Scientist: The target is bile acid 7-alpha dehydratase from Pseudomonadota.

Target sequence: MLDLEAIELIKQLKARYFRAIDTCNIEMLQGMLTEDVALSFKSPAYEFHVNGLGDALDFYRTSFTKTRLATHNGHTPEIEVDGNQATALWYLSYVFINLEDNTHMHGSAIYQDRYIKRGERWMIAETGYETLLETIQPLSEQLQITSRPIN

Starting minibinder: RFRFRFRVRFRLRLLLLLLRRLFRRLRRSKDEYDLREAARAFKKALRALRRSNPPPDDDDEWQVDIELDDEEGRIRFRLYNDNATITFNRRFRR

In silico complex, binder last:
Amino acid sequence: MLDLEAIELIKQLKARYFRAIDTCNIEMLQGMLTEDVALSFKSPAYEFHVNGLGDALDFYRTSFTKTRLATHNGHTPEIEVDGNQATALWYLSYVFINLEDNTHMHGSAIYQDRYIKRGERWMIAETGYETLLETIQPLSEQLQITSRPIN
Amino acid sequence: RFRFRFRVRFRLRLLLLLLRRLFRRLRRSKDEYDLREAARAFKKALRALRRSNPPPDDDDEWQVDIELDDEEGRIRFRLYNDNATITFNRRFRR
């Protein structure tokens, strides 16, 4: 039988995850990740694997700042729930503007996540993606950023 | 082809900041000479930072492997310990 309540709660958890990283809210992120969380991010150019909450938070803290602007939109999940555990695939569309080196990046990726239920709360035990299509271009001098996630 | 292998102690946060500088330089590099200079500059920066700011004894120790294969037009940086692995790969044309 499909566990629709767990699926809905996991969808809301992942939505909060994206909002937390896009607004640079490390405290919010800390509440969603297990102490032994594992991160895995891959593209043809890089591969990044980290275990442990402290190092995971350091990754997010340094990746999304006042000068490293991102939006993450996850959609069309495929969620499998088995008791207190779940896995999911998420299609991701993202934009990343790096004001430090004036680049504008667009891309898509597939997240592969694992969740665990502790008490009444679902938490992220594993999360990461592999890129599908990613493009980088110079940030146009004529482009105006009229709104930012922070500041 | 050349290869550097060495160990350093850094917090992940500081290492990530250094890698951002390296990634920028690699993106600007067009040929084997530029990539060799980027690798040497990165190694020099790590050694200089360690001498000027010796880490606390409890900082993580990282194994650093840097390999440039000019015939394949490829450079790889691999930094790893028991808890983390960071790999950068860049292909270029000769």
């Amino acid at each position: 039988m499909l566990d629709l309540e767990a699926i809905e709660l996991i969808k809301q958890l992942k939505a909060r995850y994206f909002r937390a990283i896009d607004t640079c809210n490390i405290e919010m992120l800390q509440g969603m990740l297990t102490e032994d969380v594992a991160l895995s991010f891959k593209s043809p150019a890089y591969e990044f694997h980290v275990n442990g909450l402290g190092d995971a938070l350091d990754f997010y803290r340094t990746s999304f700042t006042k000068t490293r602007l991102a939006t993450h939109n996850g959609h069309t999940p495929e969620i499998e729930v088995d008791g207190n555990q779940a896995t999911a695939l998420w299609y991701l569309s993202y934009v990343f503007i790096n004001l430090e080196d004036n680049t504008h990046m667009h891309g898509s990726a597939i997240y592969q996540d694992r969740y665990i239920k502790r008490g009444e709360r679902w938490m992220i035990a594993e999360t990461g993606y592999e890129t599908l299509l990613e493009t980088i271009q110079p940030l146009s001098e004529q482009l105006q950023i009229t709104s930012r996630p922070i500041n | 082809r050349f290869r550097f292998r060495f160990r350093v102690r850094f917090r992940l946060r500081l290492l990530l900041l250094l890698l951002r500088r390296l990634f920028r330089r690699l993106r600007r590099s067009k040929d084997e000479y530029d990539l060799r200079e980027a690798a040497r500059a990165f190694k020099k920066a790590l050694r200089a930072l360690r001498r000027s700011n010796p880490p606390p004894d409890d900082d993580d120790e990282w194994q650093v492997d840097i390999e440039l294969d000019d015939e394949e037009g490829r450079i790889r940086f691999r930094l790893y310990n028991d808890n983390a692995t960071i790999t950068f790969n860049r292909r270029f044309r000769r």

Colleague: All structures and binding effects here are predictions, and they may be mistaken.

Scientist: The first round changes the binder's F to Q at position 23. What happens?

Colleague: It outperforms the starting design in silico and becomes the template. F23, in the first helix, has no stable target contact, and Q23 only grazes target Y46. Binder R20 gains a hydrogen bond to target S63, so the benefit may be indirect.

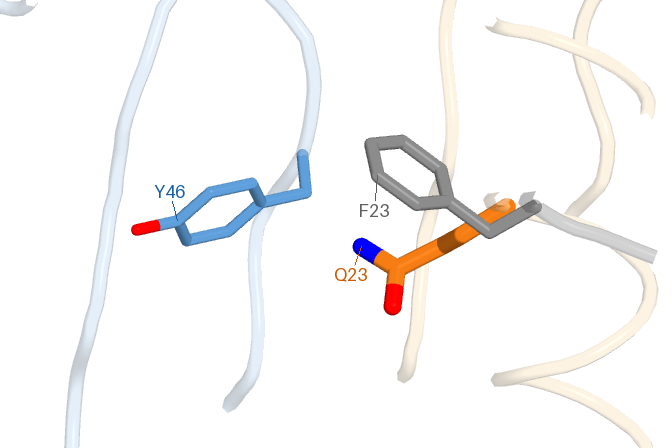
F to Q at position 23 beside target Y46, with the old side chain gray, the new one orange and target residues blue. Dashes in these pictures mark polar contacts in a single prediction; the text follows the consensus of the predictions, so the two can differ.

Scientist: What about T to I at position 85?

Colleague: That is predicted to be neutral, so the template stays. Either residue, in the binder's fourth strand, rests against target H49 and pairs with it through backbone hydrogen bonding, which needs no particular side chain.

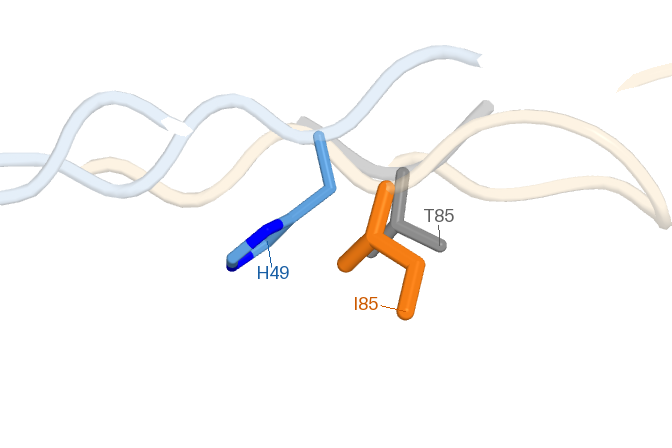
T to I at position 85, with target H49.

Scientist: And R to M at position 13, with F to N at position 88?

Colleague: The pair is a predicted loss and is dropped. In the helix, R13 lies against target D58, while M13 adds a backbone hydrogen bond to it and reaches target R61 and T62. In the strand, however, F88 sits against target Y46, which the small, polar N88 only brushes. Binder R20 also loses its bond to target S63. Weaker hydrophobic packing could be responsible, but neither mutation is isolated.

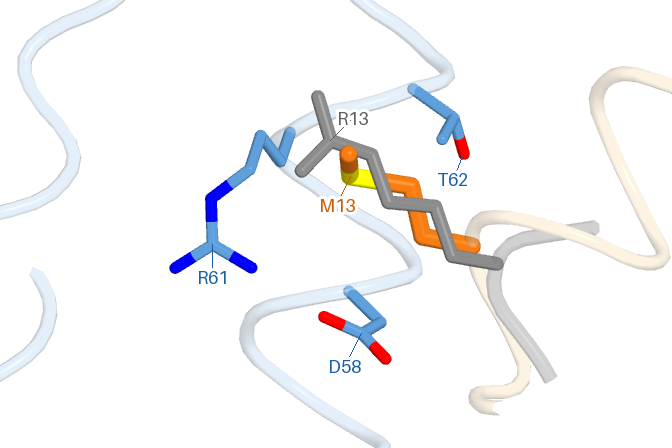
R to M at position 13, with target D58, R61 and T62.

Scientist: Next is L to W at position 16, plus F to Y at position 88.

Colleague: This variant is expected to be a much weaker binder, with no reliable placement on the target, and is discarded. In the template, L16 lightly touches target F48, D58, F59 and T62, and F88 meets target Y46. Tryptophan's bulk or tyrosine's added hydroxyl might fit poorly, though that is conjecture.

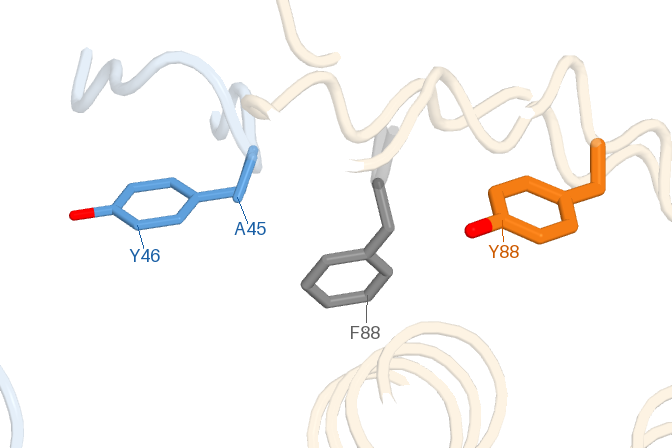
F to Y at position 88, laid onto the template's pose, with target A45 and Y46.

Scientist: How does I to E at position 86 fare?

Colleague: It is predicted to be strongly deleterious, so the template stands. I86 leans from the strand onto target F48, whereas the variant finds no convincing binding position. Burying a charged carboxylate against an aromatic ring would cost it favorable contact with water, a likely explanation.

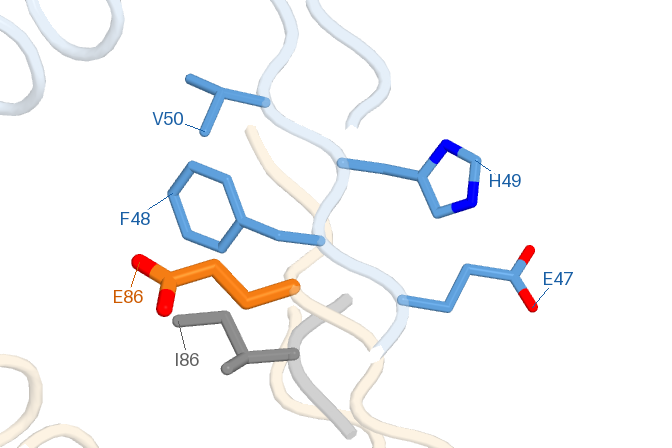
I to E at position 86, with target E47, F48, H49 and V50.

Scientist: And N to Q at position 89?

Colleague: Predicted binding hardly changes, and N stays. Both pair with the backbone of target A45. The longer Q89 also nestles against A45 and hydrogen-bonds to the backbone of target P44, but these extra contacts bring no evident benefit.

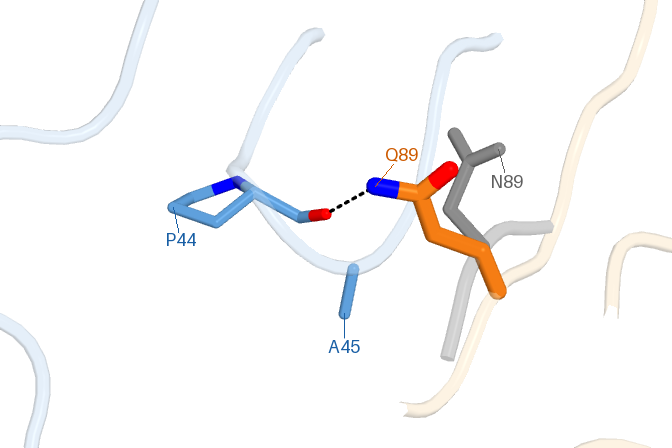
N to Q at position 89, with target P44 and A45.

Scientist: What does L to N at position 12 do?

Colleague: It underperforms in silico and is set aside. L12, in the helix, rests on target D55, while N12 holds no lasting contact. Binder F10 and R11 now meet target D58, and binder R13 leaves it. The larger, nonpolar leucine may help seat this end of the helix.

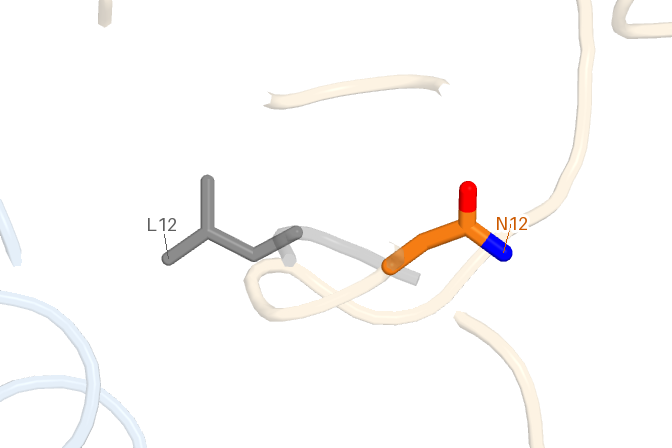
L to N at position 12, with the old binder laid onto the new pose and no target residue close enough to draw.

Scientist: This round has I to F at position 86.

Colleague: That gives a predicted gain and a new template. I86 packs against target F48, while F86 extends to target V50 and F59 as well. The larger ring probably covers this hydrophobic patch more fully, consistent with glutamate's poor showing here. Binder L16 also settles against target T62, and binder R20 trades its bond to target S63 for a salt bridge with target E100.

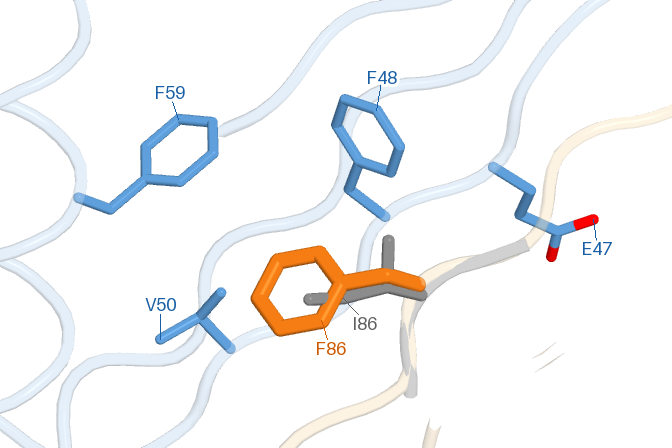
I to F at position 86, with target E47, F48, V50 and F59.

Scientist: What about L to Q at position 16, together with R to H at position 24?

Colleague: The combination is predicted to bind worse and is not kept. L16 contacts target F59 and T62, while Q16 hydrogen-bonds to T62 but loses F59. Further along the helix, H24 replaces R24's salt bridge to target D101 with a hydrogen bond. Losing either the nonpolar contact or the charge pairing could account for the result.

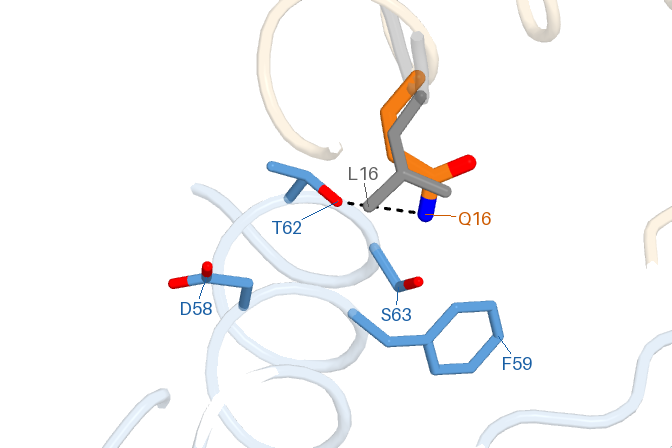
L to Q at position 16, with target D58, F59, T62 and S63.

Scientist: And R to F at position 20, with F to L at position 88?

Colleague: This is expected to be a stronger binder, and both mutations enter the template. R20 bonds to target E100 and the backbone of target T62, but puts its positive charge near target R68. F20 removes that likely repulsion and lies against target T62, S63 and R68. In the strand, F88 contacts target F48 in the outgoing template, while L88 reaches both F48 and Y46. Binder R13 and L17 also gain contact with T62. The credit cannot be divided between the mutations.

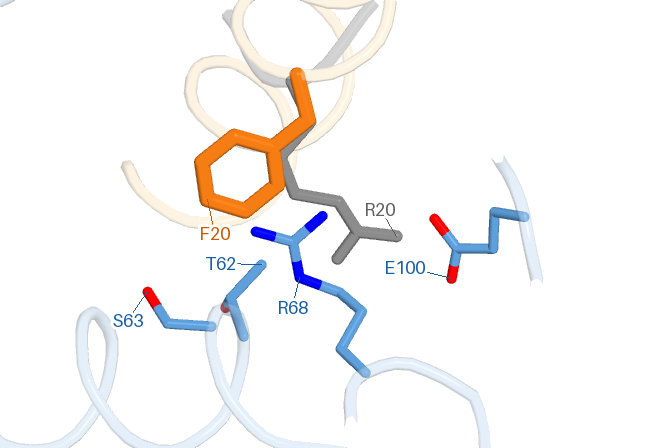
R to F at position 20, with target T62, S63, R68 and E100.

Scientist: How about T to K at position 87?

Colleague: It comes out level in silico, so T remains. Both residues touch target E47 and pair with its backbone. Although lysine has the opposite charge to E47, no salt bridge appears.

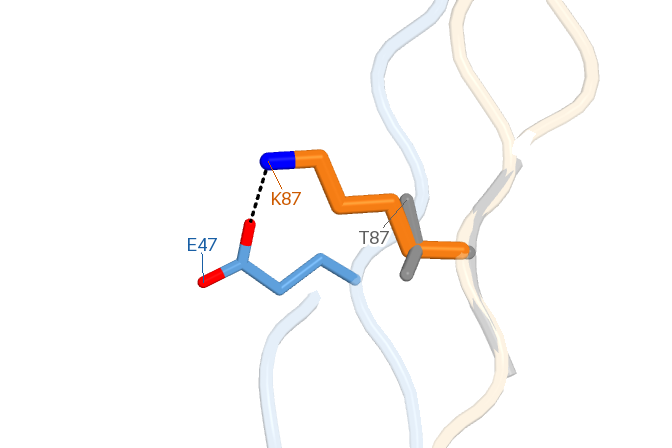
T to K at position 87, with target E47.

Scientist: And L to A at position 14?

Colleague: The predicted effect is negligible, and the template is unchanged. Neither residue at this helix position engages the target steadily, so trimming the side chain removes little from the interface.

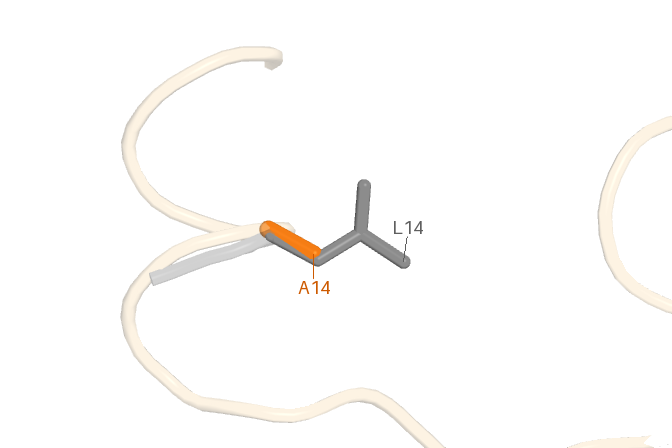
L to A at position 14, with no target residue close enough to draw.

Scientist: What follows from T to I at position 87?

Colleague: It is predicted to bind about equally well and is not adopted. I87 keeps the same contacts with target E47, and binder L12 picks up target D58. With threonine, lysine and isoleucine faring alike, the backbone seems to do the work here.

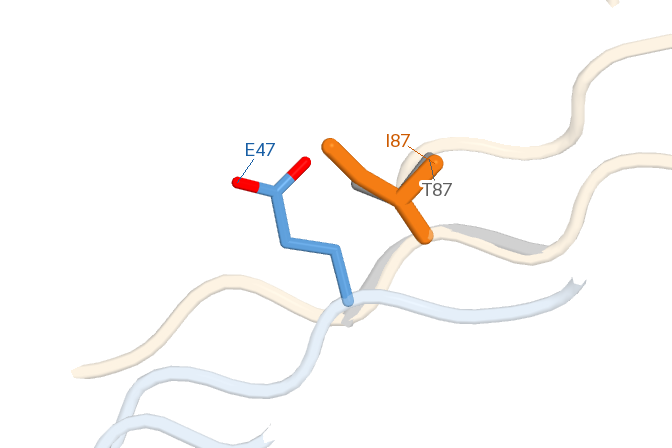
T to I at position 87, with target E47.

Scientist: Now E to A at position 32, alongside T to R at position 85.

Colleague: Together they are predicted to be neutral, and neither is carried forward. Position 32, in the second helix, has no stable target contact either way. R85 keeps the backbone pairing with target H49, adds another hydrogen bond to it and forms a salt bridge with target E47. Binder F86 loses contact with target F59, however, which may offset those additions.

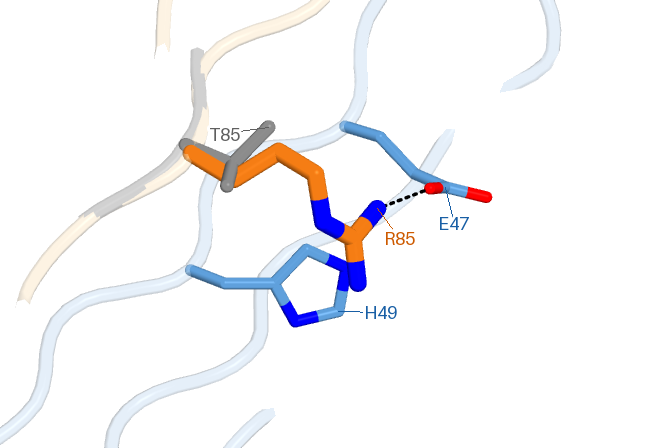
T to R at position 85, with target E47 and H49.

Scientist: What about R to S at position 28?

Colleague: There is no clear predicted gain or loss, so R stays. R28, in the first helix, only skims target D101, and S28 loses that touch. Such a marginal contact appears dispensable.

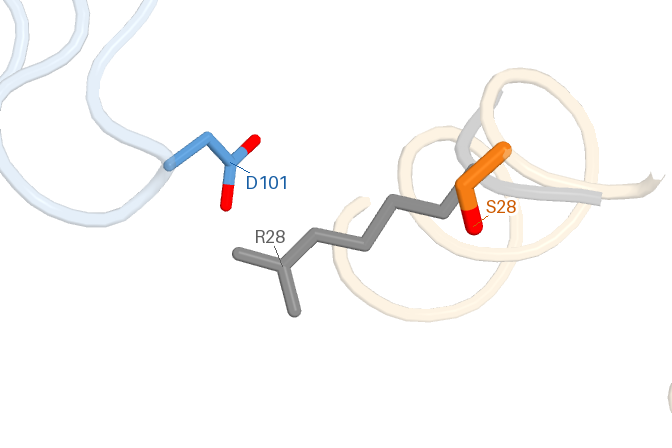
R to S at position 28, with target D101.

Scientist: And A to Q at position 84?

Colleague: The mutation is predicted to be deleterious and is left out. A84 sits against target V50. Q84 retains that contact and hydrogen-bonds to target D55 and the backbone of target N51, but binder N83 loses its backbone pairing with N51. The longer side chain may pry this end of the strand away, outweighing its own new bonds.

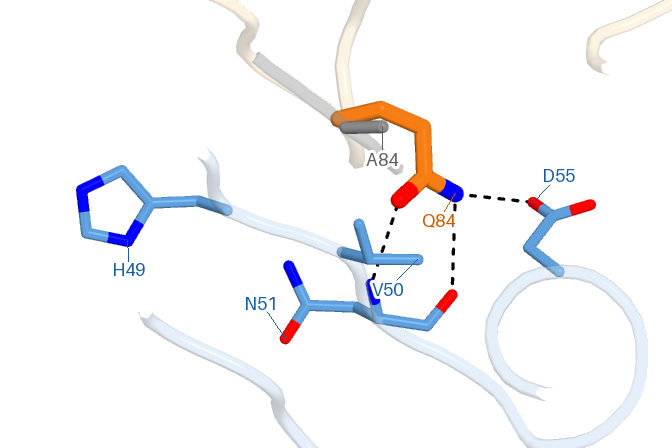
A to Q at position 84, with target H49, V50, N51 and D55.

Scientist: How does L to R at position 17 compare?

Colleague: It matches the template in silico without replacing it. L17 rests on target T62, which R17 scarcely reaches, suggesting that this helix contact contributes little.

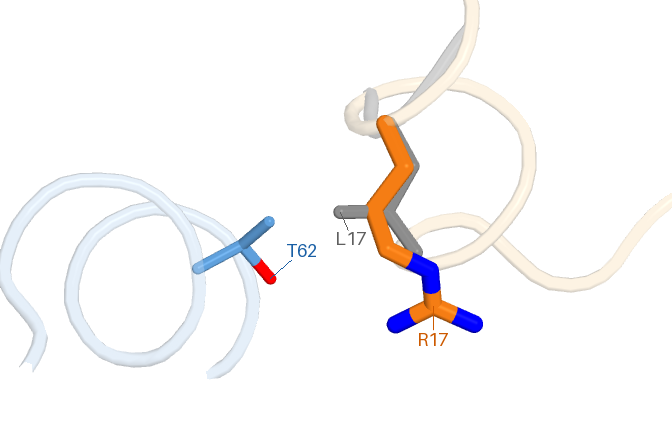
L to R at position 17, with target T62.

Scientist: And R to A at position 25?

Colleague: Expected binding is essentially unchanged, so R is retained. Neither side chain at this helix position makes a persistent target contact.

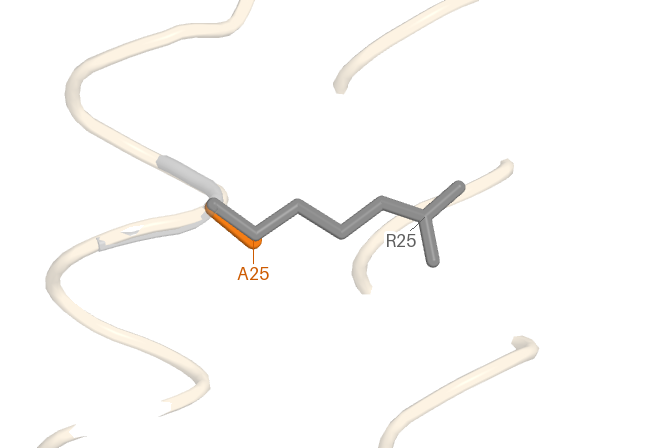
R to A at position 25, with no target residue close enough to draw.

Scientist: Which design comes out best overall?

Colleague: The template carrying F to Q at position 23, I to F at position 86, R to F at position 20 and F to L at position 88. It is predicted to bind far better than the start, with a confidently modelled interface.

Final sequence: RFRFRFRVRFRLRLLLLLLFRLQRRLRRSKDEYDLREAARAFKKALRALRRSNPPPDDDDEWQVDIELDDEEGRIRFRLYNDNATFTLNRRFRR

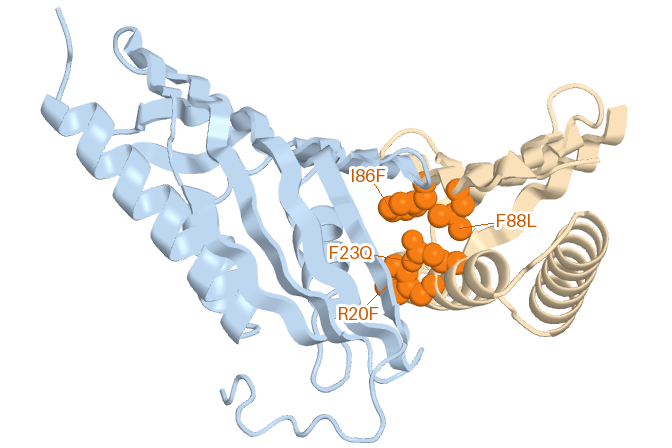
The final complex, with the target pale blue, the binder pale orange and side chains that differ from the start as orange spheres.

Scientist: So what does this target want from a binder?

Colleague: The predictions favor a binder whose residues 83 to 89 pair through the backbone with the target stretch from N51 to A45. Position 86 wants a large hydrophobic side chain, best phenylalanine among those tried, against target F48, V50 and F59. Position 84 does better small, while 85, 87 and 89 tolerate substitution.

In the helix, they favor leucine at binder position 12 and glutamine over phenylalanine at 23. Binder F20 near target R68 and binder L88 against target Y46 and F48 are supported as a pair. Binder L16 against target F59, and binder R24 and R27 forming salt bridges with target D101, look worth keeping, though none is tested alone.

The predictions argue against a negative charge at binder position 86, asparagine at 12, and combining tryptophan at 16 with tyrosine at 88. They also discourage adding side-chain hydrogen bonds at the expense of backbone pairing or hydrophobic packing.